Biochemist: The target is a DUF4288 domain-containing protein from Lactococcus lactis subsp. cremoris, possibly just one domain of it: MDDSKNKHVYSIVLLKEAIIKNPVVTKDHKLFEERLILISISENLLRDKEKFLIFIRNLVQNNEEIYPNEFGEMVIWKLAKIIDVFEISEDIEFSLPFQEVYSRFLEMPANASIDDVVNKFYSDYVWEDKEI

The starting design is an 87-residue minibinder: MLARFNVDGTYLAVLELDEKNNIATGKVSDSPDDESDAQIIESKHSLKFFKALQKIVKDYQENPDKPLSRKAELYLLFFIFLALRLQ

A model of the two together, with the target as the first chain:
């Protein structure tokens, strides 16, 4: 590894929430998005949890488009929670600021909280939080 | 240690772990039934990622019929991406 770069590749699991600013129709459900990305950042950024959260929130906001859905409602995707962060390798290089690995939509009842999503889809994350 | 996973109904991942050197070697295919085109990935991984892969393999060995947890699927999706895209 080249010491001049001093960066590591991290896997980040993001949960995003769809926000509808002026709803036109009543809905039975709302959407979240699970998004997996790879990013190359310094260990110093990761150690400052407040700066890291701001960095990720800005990354999400800068790469989201606001667009109408099929009912003409404006949909805004916002960072709801960082589900997991872990270092994956020191040896990987890529040219983009981050790399999307996978995404899927999660459908929840209209009144679901972020905690409801975590309890439903990520209930087995008890053992991983001992490091980093 | 060896384990064979069908991930997200789309991918096959067969993992072999070298615990001494924290190296994961995998055969990965985007066809869940066809290992003939599987790509091999071998790399050093961070301790946290390697420990997560160890847990996944151990849980499989203890109960092969249990469906993968979402955490296990997420870790395997990252591993598969590395095997199919960045190698």
């Amino acid at each position: 590894m080249d010491d001049s770069k001093n960066k590591h590749v991290y896997s980040i699991v993001l949960l995003k929430e769809a926000i509808i600013k002026n709803p036109v129709v009543t809905k039975d459900h709302k959407l979240f998005e699970e998004r997996l990305i790879l990013i190359s950042i310094s260990e110093n950024l990761l150690r400052d949890k407040e700066k890291f959260l701001i960095f990720i929130r800005n990354l999400v906001q800068n790469n989201e488009e606001i667009y109408p859905n099929e009912f003409g409602e404006m949909v805004i995707w916002k960072l709801a929670k960082i589900i997991d962060v872990f270092e994956i390798s020191e040896d990987i290089e890529f040219s983009l600021p981050f790399q999307e690995v996978y995404s899927r939509f999660l459908e929840m009842p209209a009144n679901a909280s972020i905690d409801d999503v975590v309890n439903k889809f990520y209930s087995d994350y008890v053992w991983e939080d001992k490091e980093i | 240690m060896l384990a064979r996973f069908n991930v997200d109904g789309t991918y096959l991942a067969v993992l072999e772990l070298d615990e001494k050197n924290n190296i994961a070697t995998g055969k990965v295919s985007d066809s869940p039934d066809d290992e003939s085109d599987a790509q091999i990935i071998e790399s050093k991984h961070s301790l946290k990622f390697f420990k997560a892969l160890q847990k996944i393999v151990k849980d499989y060995q203890e109960n092969p019929d249990k469906p993968l947890s979402r955490k296990a699927e997420l870790y395997l999706l990252f591993f598969i991406f590395l095997a199919l895209r960045l190698q």

Where do they meet?

Structural biologist: Every structure here, and the effect of every change, is computed rather than measured. The binder's second helix lies across target strands bearing Val13, Leu36, Leu38, Phe86 and Ile88. Beside this hydrophobic patch are the target's Glu34, Tyr102 and Arg104, while binder Lys44 and Ser46 hydrogen-bond along the target strand from Glu87 to Ser89. Each variant is compared with the baseline, the best design so far.

Biochemist: What does p.Phe78Tyr do in the second helix?

Structural biologist: It ranks about level, so the baseline stays. Binder Phe78 sits amid the hydrophobic patch. Tyrosine keeps much of that packing and adds hydrogen bonds to the backbone of target Ile12 and Ile37, but loses Val13 and Ile88. The gains and losses may cancel.

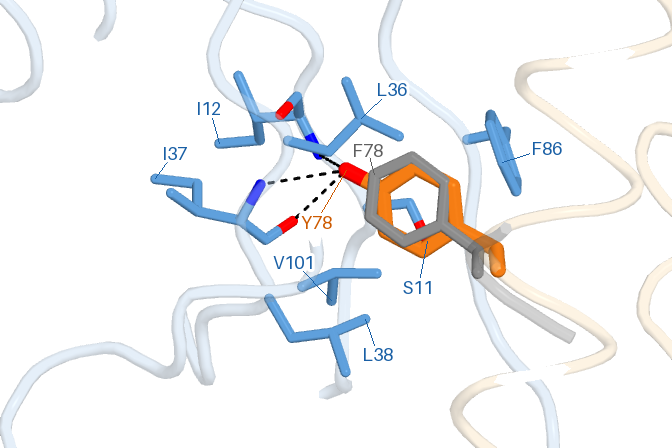
The p.Phe78Tyr change, with the old side chain gray, the new one orange, and target residues including Ile12, Ile37 and Phe86 blue. These views use one predicted model apiece and draw its polar contacts as dashes; a bond that most other predictions lack is treated as absent in the text.

Biochemist: And p.Phe49Leu, in the first helix?

Structural biologist: Predicted affinity decreases. Phenylalanine spans target Phe86 and Ile88, whereas leucine reaches only Phe86. The smaller side chain probably covers too little of this nonpolar surface.

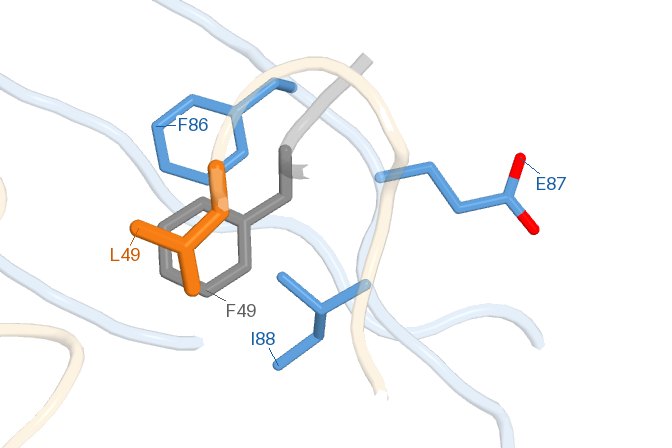
The p.Phe49Leu change beside target Phe86, Glu87 and Ile88.

Biochemist: What about its neighbor, p.Lys48Leu?

Structural biologist: That comes out behind in the prediction. Lysine rests against target Ile132, while leucine finds no lasting partner, and the salt bridge from binder Lys71 to target Glu128 also goes. Lysine's reach and charge may better suit the target's acidic tail.

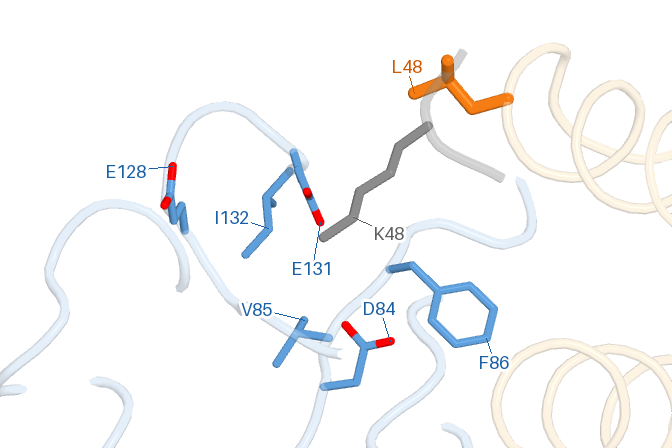
The p.Lys48Leu change near target Glu128, Glu131 and Ile132.

Biochemist: How does p.Phe81Asn fare, in the second helix?

Structural biologist: It ranks lower. The ring lies against target Leu38, Gln99 and Val101, and the small, polar asparagine retains only Val101. The binder shifts, making some new contacts but separating its Asp8 from target Tyr102. The ring's packing seems to help seat the helix.

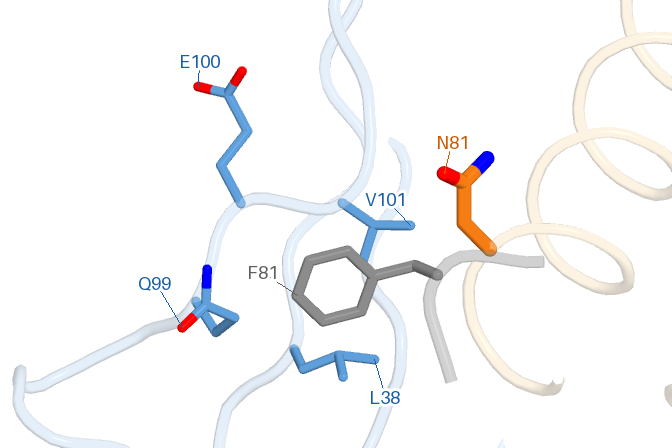
The p.Phe81Asn change with target Leu38, Gln99 and Val101.

Biochemist: And p.Leu77Trp, one turn back?

Structural biologist: Predicted affinity decreases here too. Leucine touches target Leu36 and Tyr102; tryptophan touches only Tyr102, and binder Asp8 loses its hydrogen bond to that tyrosine. The indole may be too bulky to settle where leucine does.

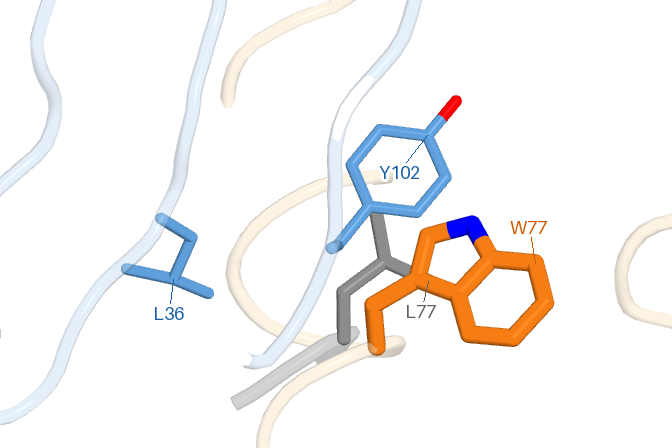
The p.Leu77Trp change with target Leu36 and Tyr102.

Biochemist: What happens with p.Arg70Ile, at the start of that helix?

Structural biologist: The variant ranks lower. Arginine forms a salt bridge with target Glu34 and leans on Tyr122 and Arg104, despite the latter's like charge. With isoleucine, the binder cannot be placed reliably, so its contacts are unknown. Losing the salt bridge plausibly costs more than relieving the repulsion gains.

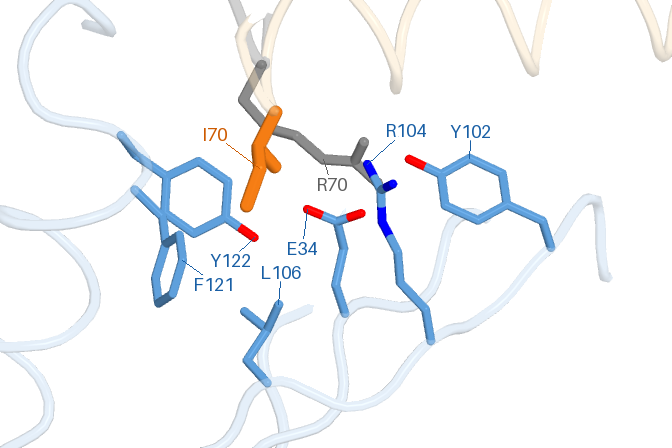
The p.Arg70Ile change near target Glu34, Arg104 and Tyr122.

Biochemist: And p.Asp59Glu, in the first helix?

Structural biologist: Predicted affinity is essentially unchanged, and the starting design remains the baseline. Neither acid has a steady target partner. Binder Lys71 loses its salt bridge to target Glu128, which suggests that this pairing matters little.

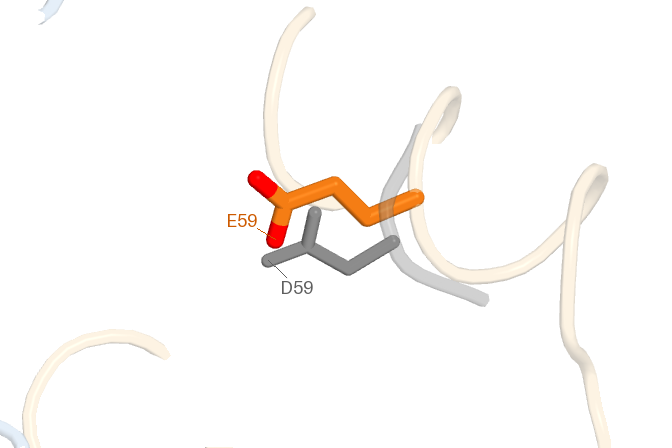
The p.Asp59Glu change, with no target residue close enough to draw.

Biochemist: What about p.Leu82Phe, in the second helix?

Structural biologist: It comes out ahead in the prediction and becomes the baseline. Leucine contacts target Ile88 and Ile92; phenylalanine keeps Ile88 and extends to Val9, Leu38 and Ser89, probably filling this end of the patch more fully. Elsewhere, binder Asp8 and Glu73 gain salt bridges to target Arg104, while binder Phe78 and Phe81 give up some packing, so the effect may not be purely local.

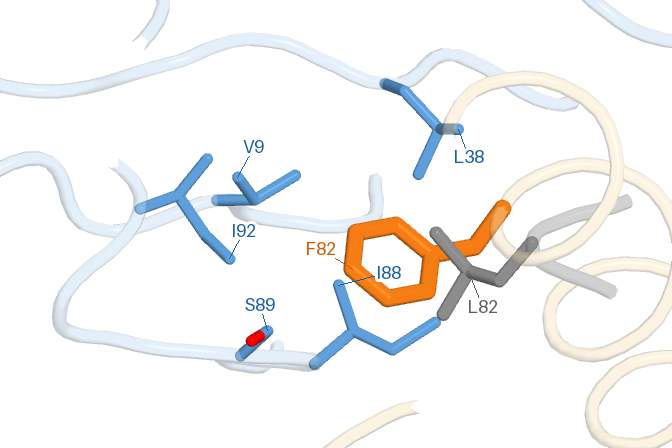
The p.Leu82Phe change among target Val9, Leu38, Ile88, Ser89 and Ile92.

Biochemist: With Phe82 carried forward, what does p.Glu73Asp do?

Structural biologist: Predicted affinity decreases sharply. From the second helix, glutamate reaches target Arg104 to form a salt bridge, but aspartate makes no stable contact. It has the same charge on a side chain one methylene shorter, so reach is the likely problem.

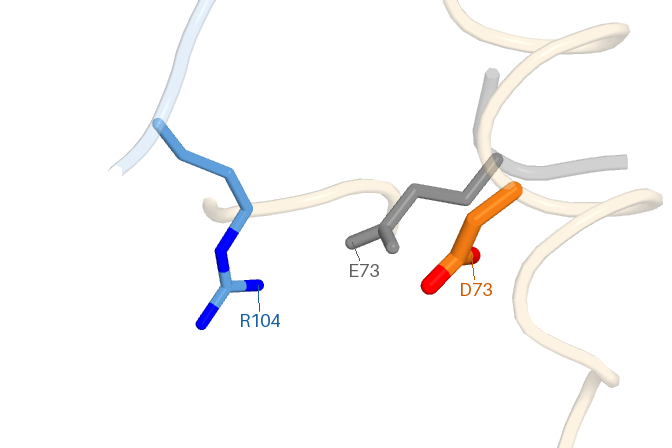
The p.Glu73Asp change with target Arg104.

Biochemist: And p.Asp8Phe, in a binder loop?

Structural biologist: That ranks far lower. In the baseline, aspartate hydrogen-bonds to target Tyr102 and pairs with Arg104. A phenylalanine side chain can do neither, which may explain the drop, though the variant's placement is too uncertain to show new contacts.

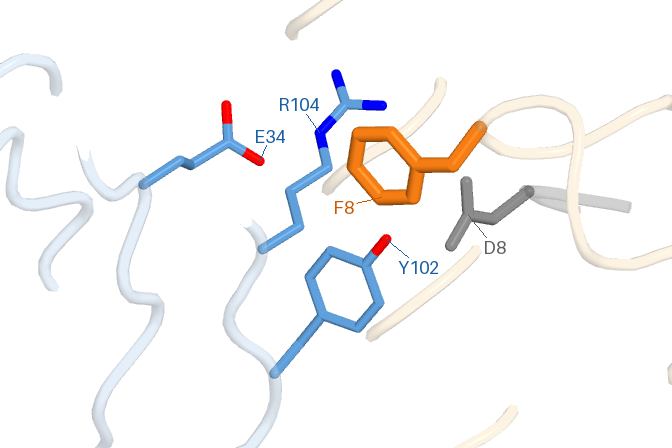
The p.Asp8Phe change near target Glu34, Tyr102 and Arg104.

Biochemist: How about p.Leu74Gly, in the second helix?

Structural biologist: It falls far behind in the prediction. Leucine nestles against target Val13, Leu36 and Tyr125, and with glycine no dependable arrangement of the complex emerges. Glycine removes the hydrophobic side chain and tends to destabilize helices; either could contribute.

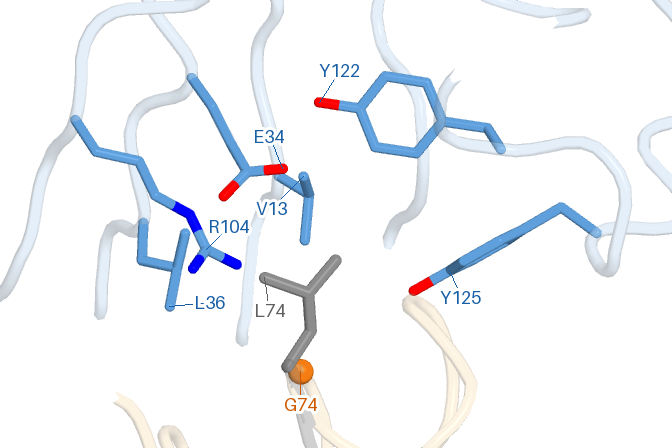
The p.Leu74Gly variant laid onto the baseline's pose, near target Val13, Leu36 and Tyr125.

Biochemist: Back at binder position 73, what does p.Glu73Tyr give?

Structural biologist: A large decrease in predicted affinity, with the binder's position left unclear. Tyrosine has length but no negative charge to offer target Arg104. Taken with the aspartate variant, this suggests the position needs both charge and reach.

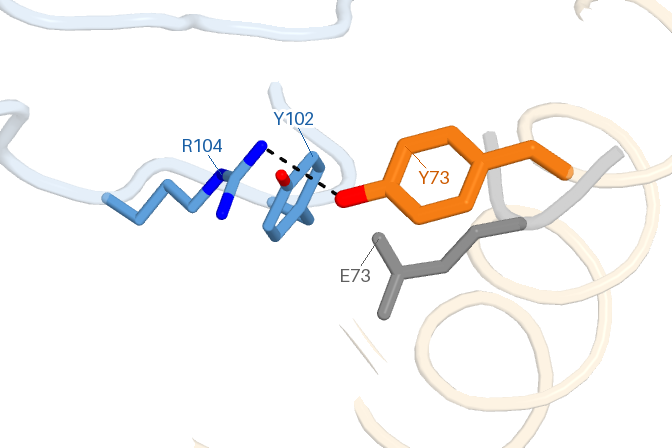
The p.Glu73Tyr change beside target Tyr102 and Arg104.

Biochemist: And p.Glu35Ser, in a binder loop?

Structural biologist: Predicted affinity increases greatly, so Ser35 joins Phe82 in the baseline. Neither glutamate nor serine has a persistent contact with the target, and the only gain is that binder Asp8 settles against target Tyr102 again. The contacts do not explain an effect this large.

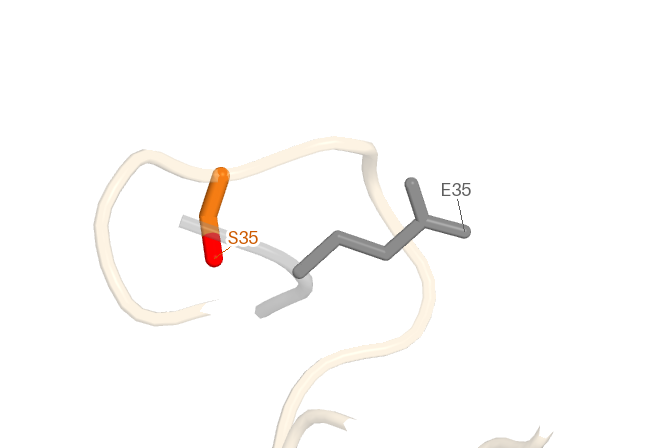
The p.Glu35Ser change, with no target residue near enough to show.

Biochemist: On that baseline, how does p.Phe78Ile do?

Structural biologist: It ranks far lower. Isoleucine keeps target Leu36 and Phe86 but loses the ring's contacts with Ser11, Val13 and Leu38. The backbone hydrogen bond between binder Lys44 and target Ser89 goes too. A shorter, branched side chain seems a poor substitute for a broad ring here.

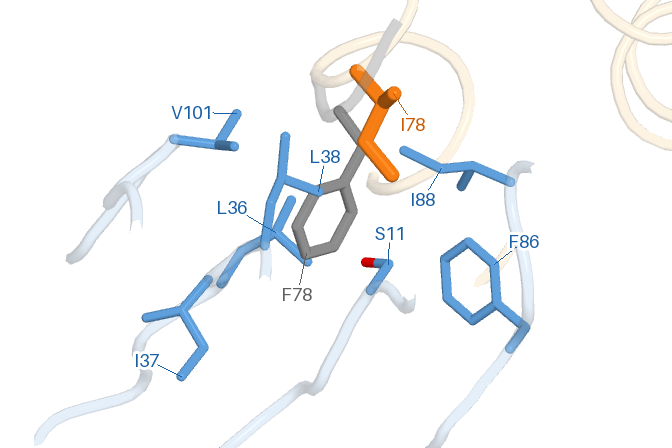
The p.Phe78Ile change among target Ser11, Leu36, Leu38 and Phe86.

Biochemist: What about p.Lys44Ile, in the binder's fourth strand?

Structural biologist: It comes out far behind in the prediction. Lysine's link to target Ser89 is a backbone hydrogen bond, which isoleucine could in principle keep, yet the variant has no trustworthy placement. The local conformation may be disturbed, but the contacts leave the cause open.

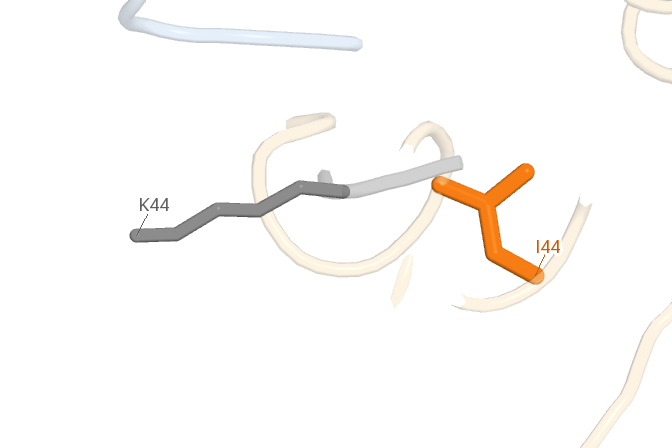
The p.Lys44Ile variant laid onto the baseline's pose, with no target residue close enough to draw.

Biochemist: And p.Phe78Ala?

Structural biologist: Predicted affinity decreases. Alanine touches only target Phe86 and Ile88, giving up Ser11, Val13, Leu36 and Leu38. The drop is milder than with isoleucine, so size cannot be the whole story. Alanine's ease in a helix, or new hydrogen bonds from binder Ser46 to target Glu87 and Ser89, may soften the loss.

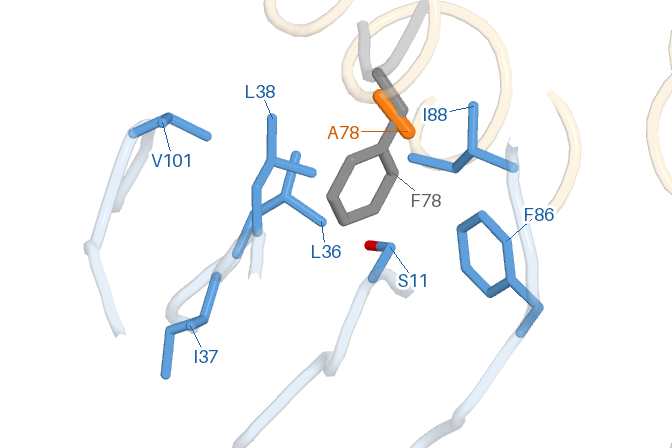
The p.Phe78Ala change with target Leu36, Leu38, Phe86 and Ile88.

Biochemist: Next door, what does p.Phe79Lys do?

Structural biologist: The variant ranks far lower. Phenylalanine only grazes target Ile88, and lysine holds no target contact, so direct packing explains little. Binder His45 and Arg70 also lose contacts, with target Ile88 and Asp124 respectively. Perhaps the ring supports the binder's own fold in a way a charged side chain cannot.

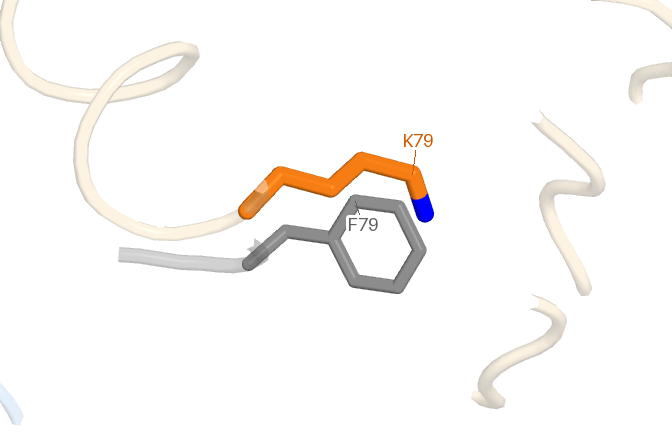
The p.Phe79Lys change, with no target residue within drawing distance.

Biochemist: How about p.Leu86Val, near the binder's C terminus?

Structural biologist: It roughly ties in the prediction and is not carried forward. Both side chains rest on target Phe94, so either seems adequate for that loop contact. New contacts from binder Lys71 to target Glu128 and from binder Arg85 to target Gln99 bring no evident advantage.

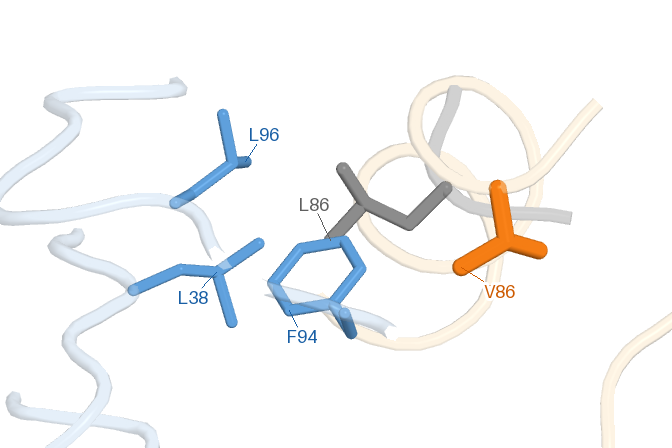
The p.Leu86Val change near target Leu38, Phe94 and Leu96.

Biochemist: And p.Leu74Tyr?

Structural biologist: It ranks lower. Tyrosine keeps target Val13 and Leu36, trades Tyr125 for Phe86 and Tyr122, and hydrogen-bonds to Asp84. Meanwhile, binder Arg70 loses its backbone hydrogen bond to target Asp124. More contacts need not mean a better fit: with glycine also behind, a medium-sized nonpolar side chain appears to suit this spot.

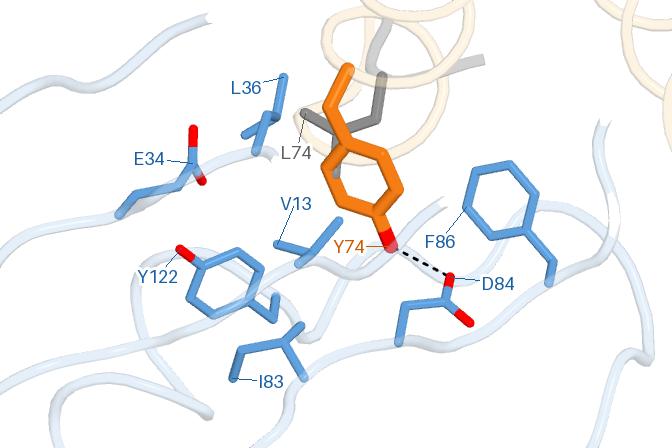
The p.Leu74Tyr change among target Val13, Leu36, Asp84, Phe86 and Tyr122.

Biochemist: Which design is best overall?

Structural biologist: The one carrying p.Glu35Ser/p.Leu82Phe, which ranks far higher than the start and has a confidently predicted interface: MLARFNVDGTYLAVLELDEKNNIATGKVSDSPDDSSDAQIIESKHSLKFFKALQKIVKDYQENPDKPLSRKAELYLLFFIFFALRLQ

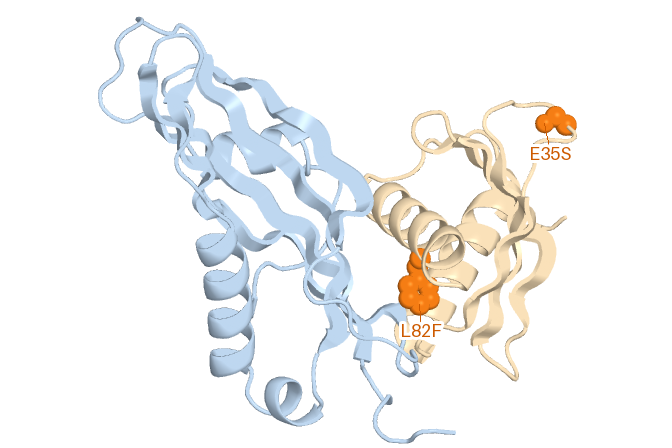
The whole final complex, with the target pale blue, the binder pale orange, and the side chains from p.Glu35Ser/p.Leu82Phe as orange spheres.

Biochemist: So what does this target want from a binder?

Structural biologist: The predictions favor a closely fitted hydrophobic helix face across its strands. On the binder, that means leucine at 74 and 77, an aromatic ring at 78, and phenylalanine at 81 and 82, with Phe49 alongside. Position 86 accepts leucine or valine.

Around that core, they favor binder Arg70 facing target Glu34, binder Asp8 facing target Tyr102, and hydrogen bonds from binder residues 44 to 46 along the target strand around Ile88. Binder Glu73 is also preferred, although neither its salt bridge to target Arg104 nor that of binder Asp8 appears in the final interface. Binder Ser35, Lys44 and Phe79 are favored for reasons their side-chain contacts do not reveal.

The predictions argue against stripping side chains from the core, putting large rings at binder positions 74 or 77, and shortening Glu73 or replacing those charged rim residues with hydrophobic ones.